# Minibinder swaps against bacterial dihydrofolate reductase

The target was a bacterial dihydrofolate reductase, the enzyme that reduces dihydrofolate to tetrahydrofolate.

Target sequence: MLVSIIVAMAKNRVIGRKGELPWHLPSDLQRFKQLTMGHTLVMGRRTFESIGRVLPGRRTIVLSRDPDYSAADCAVATNIKTALQLASPAEELFICGGADIYRQTLPLVEKIYLTELDVEIEGDRHFPTVSSREFEIIQTLQIEDKLNYRFSILQRCA

Starting minibinder, 66 residues: MEIKAKRDKDGNIEMKVKADDGKKFKAVYNPKGHLTFETTIIFPTSYIRRTKKEVRKFLREKGLIQ

Predicted starting complex, target first:
């Protein structure tokens, strides 16, 4: 089973403000859909509620410490270890945030799909720094949209 | 495969690559041995893995890396 992070961040590493994404990038959303379709998404409760629904064509596992939390059409796990056990070994599993979930899962992932905006944005949630000793950028693209950004695929070093 | 390569002052090998299938892209081999493709579209991971082997073979044959 391949465990990956997928994340979009501002130049100053901001990924959220007051529980929401502070930007809208249609091309990045389309890429997110293309990469994740037919696979499993793992996300924190706040991220799931910000999206507001289960995304079609992808299996969703929501992380919540509340044992009574439930939501329609998705699985709920109380910790990341349990969430990984619920996923199919044949699928890629995408960690979709938030910040605490990224921090907990970064040691476990093989790949990072990273969108980096070319602007600094005010926010209170940040993506952790990634060591170039641990991850290699294998491919990068420059994209023009409502905000210009760089998309990179990072792979854990052997 | 056709590759034009030059080494910069930081020890990176910067390349312009023309693959046998006609794809053209830039690549960078850094001093840590990391090879990054700079592309305009996402290439499949299997293509990247296969093509990296070919680029490394070229660099070794030219004596640019070990």
């Amino acid at each position: 089973m391949l465990v990956s992070i997928i994340v979009a961040m501002a130049k100053n590493r901001v990924i959220g403000r007051k529980g929401e994404l502070p930007w809208h990038l249609p091309s990045d959303l389309q890429r997110f859909k293309q990469l994740t379709m037919g696979h499993t998404l793992v996300m924190g409760r706040r991220t799931f509620e910000s999206i507001g629904r289960v995304l079609p064509g992808r299996r969703t596992i929501v992380l919540s410490r509340d044992p009574d939390y439930s939501a329609a059409d998705c699985a709920v796990a109380t910790n990341i270890k349990t969430a990984l056990q619920l996923a199919s070994p044949a699928e890629e599993l995408f960690i979709c945030g938030g910040a605490d979930i990224y921090r907990q899962t970064l040691p476990l992932v093989e790949k990072i799909y990273l969108t980096e905006l070319d602007v600094e944005i005010e926010g209170d949630r940040h993506f952790p720094t990634v060591s170039s000793r641990e991850f290699e950028i294998i491919q990068t693209l420059q994209i023009e949209d409502k905000l210009n950004y760089r998309f990179s695929i990072l792979q854990r070093c052997a | 495969m056709e590759i034009k390569a030059k080494r910069d002052k930081d020890g990176n090998i910067e390349m312009k690559v023309k693959a046998d299938d006609g794809k053209k892209f830039k690549a960078v081999y850094n001093p840590k041995g990391h090879l990054t493709f700079e592309t305009t579209i996402i290439f499949p991971t299997s293509y990247i893995r296969r093509t990296k082997k070919e680029v490394r073979k070229f660099l070794r044959e030219k004596g640019l890396i070990q």

The site centred on the target strand from F135 to L141, with R31, L35, K111, S132, F151 and I153 nearby. The binder paired its fourth strand with this strand and added contacts from its loops and helix. All structures and outcomes here were computed, and none was tested experimentally. Each mutant was made from the best design so far, called the baseline, and compared with it.

## 1. L35E and I42T

L35E with I42T yielded a binder predicted to grip the target far less firmly. In the baseline, binder L35 hydrogen-bonded through its backbone to target E136, and I42 lay against target R31, L141 and F151. The mutant could not be placed reliably. Both swaps replaced hydrophobic side chains with polar ones, and either could have been responsible.

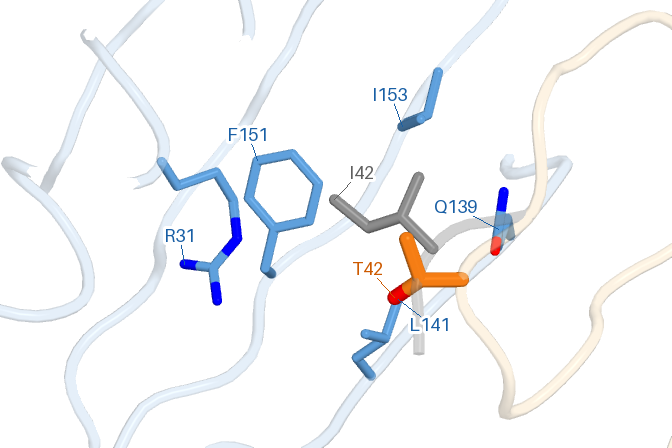
I42T laid onto the earlier pose, with the old side chain gray, the new one orange, and target residues including R31, L141 and F151 blue. Only one of the repeated predictions is pictured each time, with dashes for its possible hydrogen bonds; the text goes by what most predictions agree on, which may be fewer bonds.

## 2. F37S and I42T

Owing to F37S and I42T, the modelled complex weakened sharply and had no dependable arrangement. Binder F37 had paired its backbone with target I138 and T140. Serine may have supported that strand poorly, while threonine again offered less hydrophobic surface to target L141 and F151.

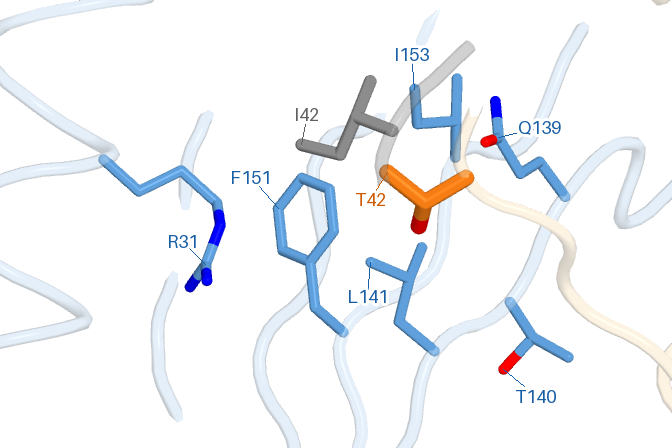
I42T laid onto the earlier pose, near target R31, T140, L141 and F151.

## 3. F37Y and I42R

Introducing F37Y and I42R greatly lowered the binder's predicted affinity, leaving its position uncertain. Tyrosine added a hydroxyl on the pairing strand. Arginine put a charge where isoleucine had met target L141, F151 and the positive R31, a plausible mismatch that was not tested alone.

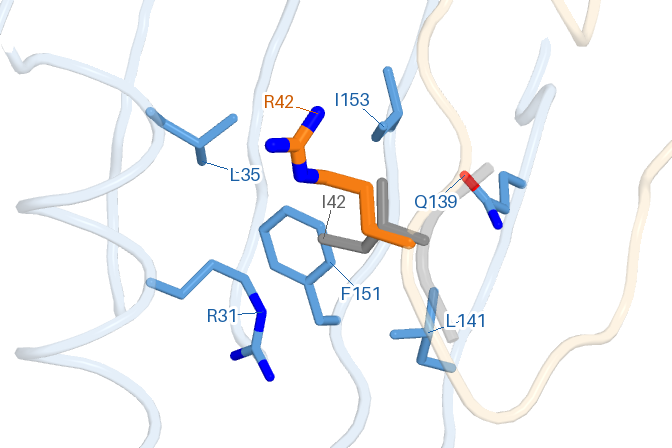
I42R beside target R31, L35, L141 and F151.

## 4. I41V and R49Q

With I41V and R49Q, binding was expected to increase, and this mutant became the baseline. Binder V41, like the isoleucine before it, only grazed target Q139 and L141. On the helix, Q49 brushed target I138 and Q155, whereas R49 had made no lasting contact. Binder H34 also gained a hydrogen bond to the backbone of target S132. The light contacts at the swapped positions did not explain the gain.

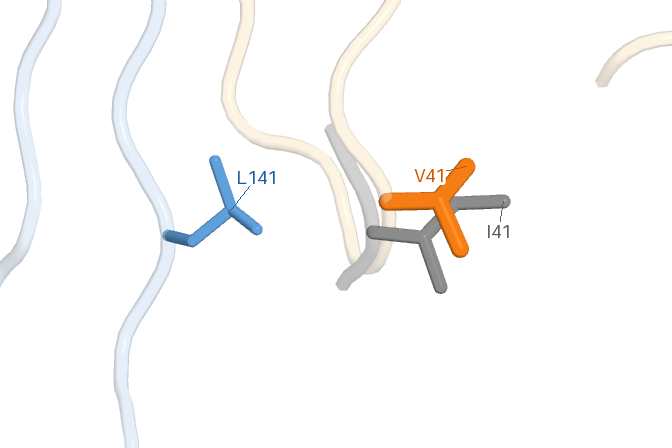
I41V beside target L141.

## 5. F37I and I42L

F37I with I42L gave a firmer predicted grip, and both were carried forward. Binder I37 kept the backbone bonds to target I138 and T140. Position 42 still met target F151 but shifted from target R31 and L141 toward target L35 and I153. Elsewhere, binder K52 picked up packing against target I138, and H34 lost its bond to target S132. Leucine may have fitted the hydrophobic patch better, though either swap could have supplied the gain.

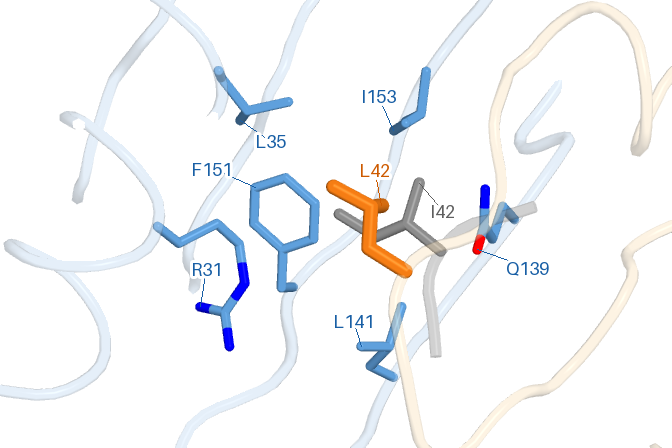
I42L among target R31, L35, L141, F151 and I153.

## 6. L42Q and R56E

As a result of L42Q and R56E, the computed complex weakened greatly. Binder L42 had touched target L35, F151 and I153, but the polar glutamine kept only I153. On the binder helix, R56 had formed a salt bridge with target E136, which glutamate could not replace. Both losses probably mattered.

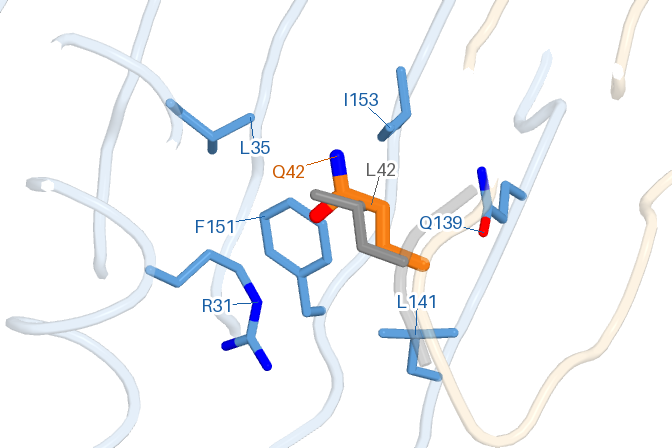
L42Q near target L35, F151 and I153.

## 7. I37L and Q49H

Introducing I37L and Q49H kept predicted affinity about the same, so the baseline stood. Binder L37 made the same bonds to target I138 and T140, which involve only the backbone. H49 stayed at the fringe of target I138 and Q155, as glutamine had.

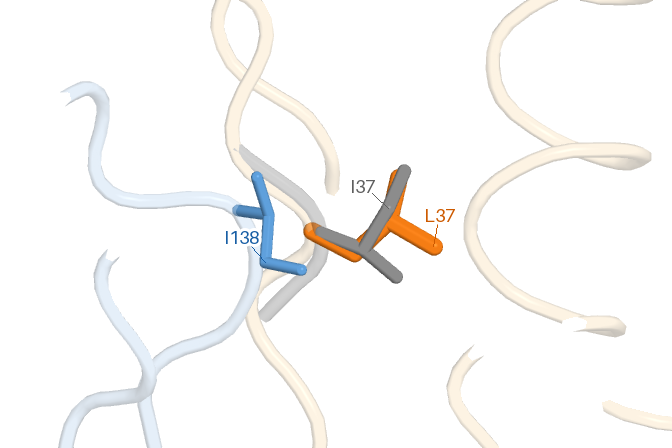
I37L beside target I138.

## 8. I48V

With I48V, binding was expected to stay about level, and the swap was not kept. Both side chains reached from the binder helix to target I138 and Q139, suggesting that isoleucine's extra carbon added little.

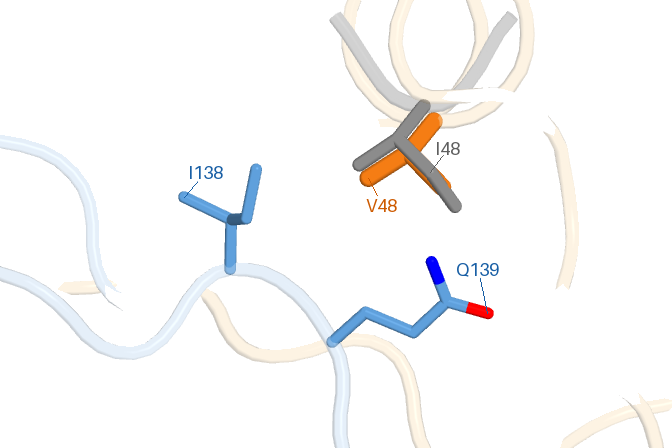
I48V beside target I138 and Q139.

## 9. V41G and Q49R

V41G with Q49R yielded a far looser predicted grip and no trustworthy placement. Binder V41 and Q49 had only skimmed the target, so lost contacts offered little explanation. Because the starting design had docked with R49, suspicion fell more on glycine, which may have made the loop carrying L42 too flexible.

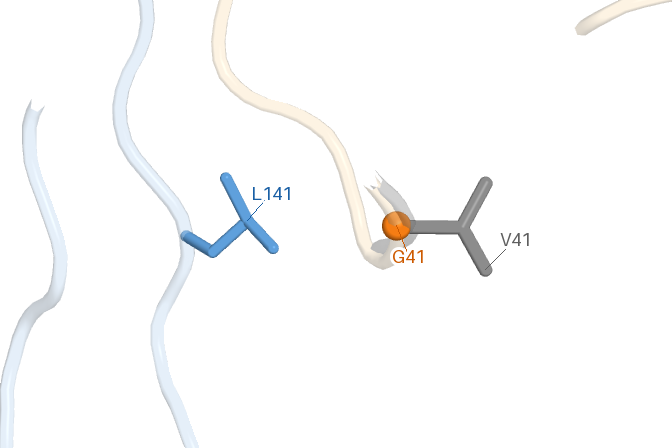
V41G beside target L141.

## 10. T39L

Owing to T39L alone, the modelled complex weakened severely and its geometry became uncertain. Binder T39, just past the pairing strand, had hydrogen-bonded to target Q139 and paired its backbone with target T140. Leucine lacks the hydroxyl and is bulkier, so it probably gave up the first bond and may have disturbed the pairing too.

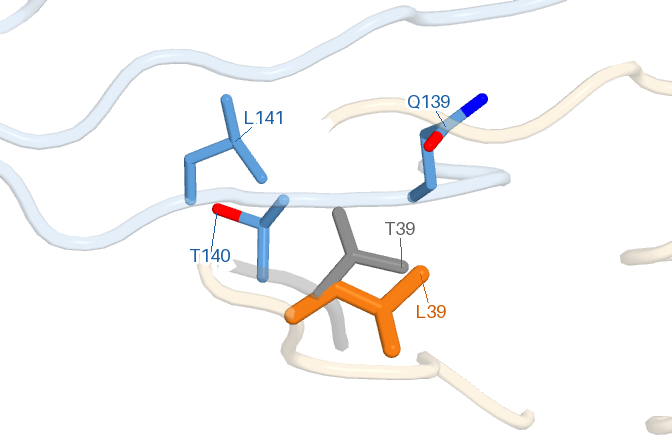
T39L near target Q139, T140 and L141.

## 11. K32L and F43H

Introducing K32L and F43H left predicted affinity roughly unchanged, and neither was adopted. Binder L32 lost lysine's hydrogen bond to target S132, while H43 kept the backbone bond to target Q139. Binder T36 also slipped away from Q139. Both loop positions seemed tolerant, although opposing effects could have cancelled.

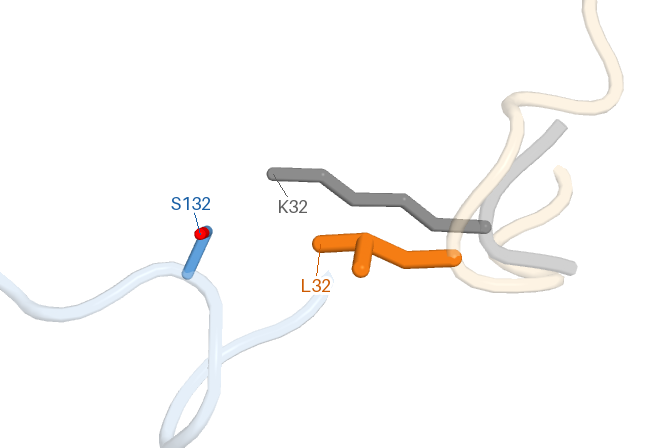
K32L beside target S132.

## 12. I37V and L42F

For the I37V and L42F mutant, binding was expected to fall far below the baseline. The contacts did not show why: binder V37 still paired with target I138 and T140, and F42 still met target L35, F151 and I153. The ring may have fitted awkwardly, or valine may have supported the binder's fold less well.

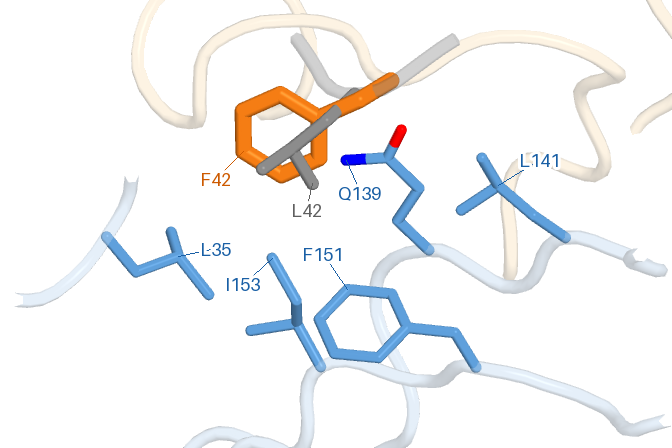
L42F among target L35, L141, F151 and I153.

## 13. E38R and K52Y

E38R with K52Y produced a binder predicted to hold on much less firmly. Binder R38 rested on target T140 as glutamate had. Y52 traded lysine's salt bridge with target E136 for a hydrogen bond and packing, and no longer reached target I138. Binder L35 also lost its backbone bond to E136, and L42 its contact with target I153. Removing the charge pair was a plausible cause, but E38R could have contributed.

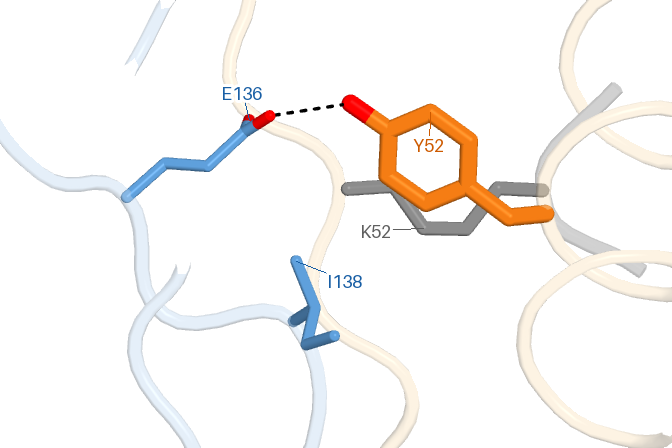
K52Y beside target E136 and I138.

## 14. L42A

Because of L42A, the computed complex became far weaker, with no reliable docking. Alanine was presumably too short to cover target L35, F151 and I153 as leucine had. This single swap gave the clearest evidence that binder position 42 needed hydrophobic bulk.

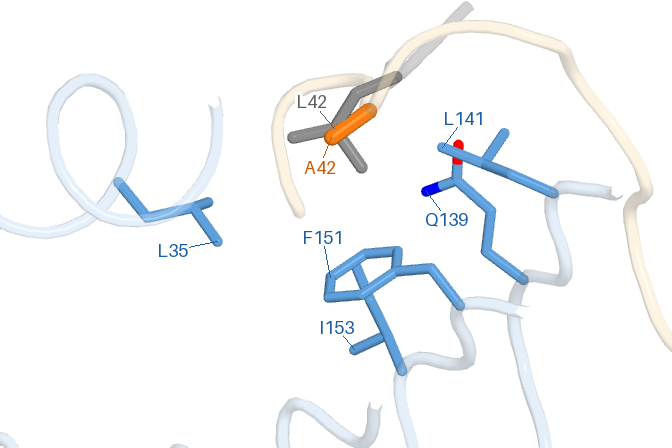
L42A near target L35, L141, F151 and I153.

## 15. I37A and I48P

Introducing I37A and I48P cut predicted affinity steeply, and the binding mode was unresolved. Binder I37 had paired with target I138 and T140, and I48 had leaned on target I138 and Q139. Alanine favors strands less than isoleucine does, and proline tends to disrupt helices, so either might have distorted the binder.

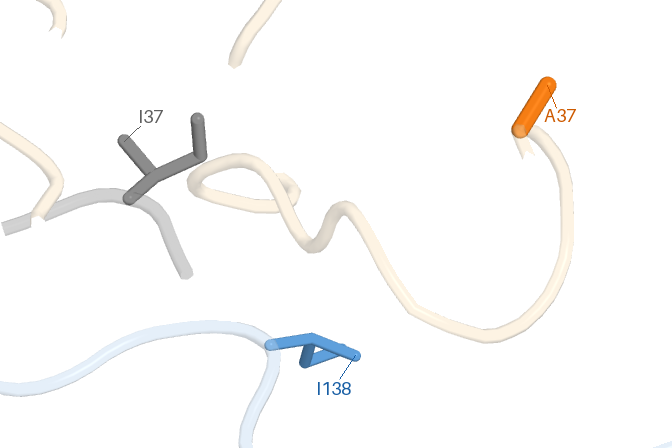
I37A laid onto the earlier pose, beside target I138.

## 16. K32E

With K32E, binding was expected to rise, and the swap joined the baseline. Binder E32 hydrogen-bonded to target S132 as lysine had, and H34 regained its bond to the S132 backbone. Since leucine had been tolerated in mutant 11, lysine probably contributed little, whereas glutamate may have helped seat this end of the strand.

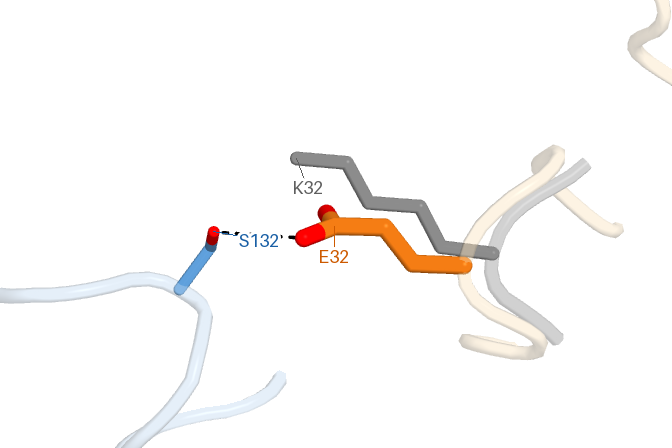
K32E beside target S132.

## 17. K52R

K52R yielded a binder predicted to grip more firmly, and it was carried forward. Binder R52 kept both the salt bridge to target E136 and the packing against target I138. The partners were unchanged, but arginine's longer reach and broader charged group may have engaged them better.

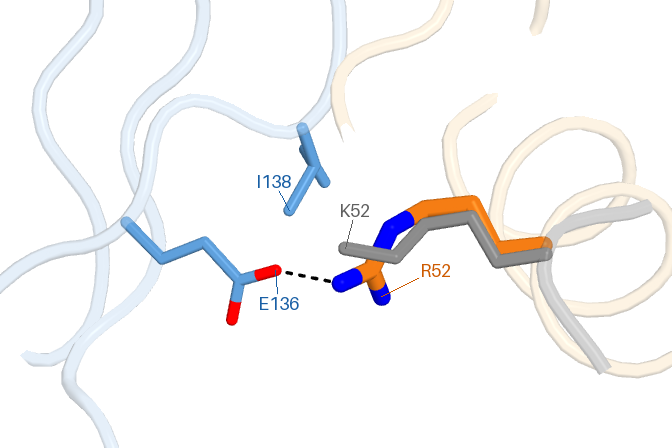
K52R beside target E136 and I138.

## 18. L35K and R56E

Owing to L35K and R56E, the modelled complex weakened drastically, with no credible placement. Binder L35 and R56 had both held target E136, through a backbone bond and a salt bridge respectively. E56 probably repelled E136, and lysine may have unsettled the binder strand, but their effects were not separated.

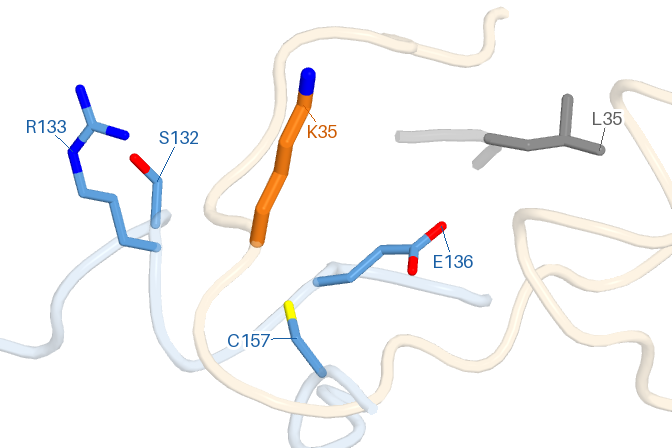
Binder swap L35K laid onto the earlier pose, near target S132, R133, E136 and C157.

## The final design

The best design was mutant 17, carrying K32E, F37I, I41V, I42L, R49Q and K52R. It was predicted to bind far better than the start, and its interface was modelled with confidence.

Final sequence: MEIKAKRDKDGNIEMKVKADDGKKFKAVYNPEGHLTIETTVLFPTSYIQRTRKEVRKFLREKGLIQ

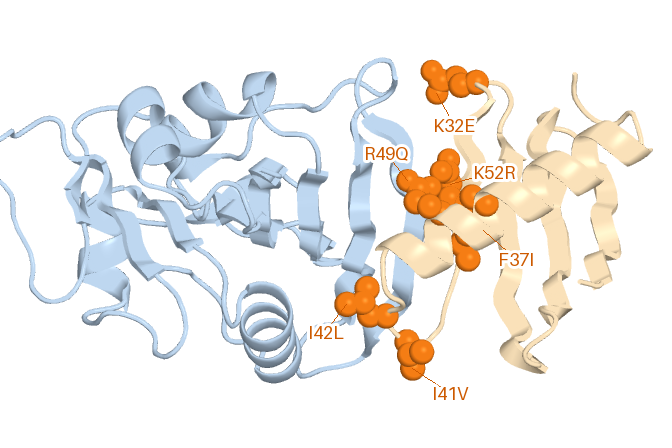
The final complex, with the target pale blue, the binder pale orange, and side chains that differ from the start as orange spheres.

## What this target wanted

The predictions favored a binder whose residues 35 to 39 ran along target E136 to T140, with isoleucine or leucine at 37 and threonine at 39 to bond with target Q139. At binder position 42 they favored a medium-sized aliphatic side chain, with leucine finally covering target L35, L141 and F151. On the binder helix, arginines at 52 and 56 paired with target E136, and isoleucine or valine served at 48. Glutamate at binder position 32 suited target S132.

The clearest swaps to avoid were L42A and T39L, each predicted to be very costly alone. Polar, charged or aromatic residues at binder position 42 also fared badly, as did a charge at 35, glycine at 41, proline at 48, tyrosine at 52 and glutamate at 56, though each was seen only alongside a second swap.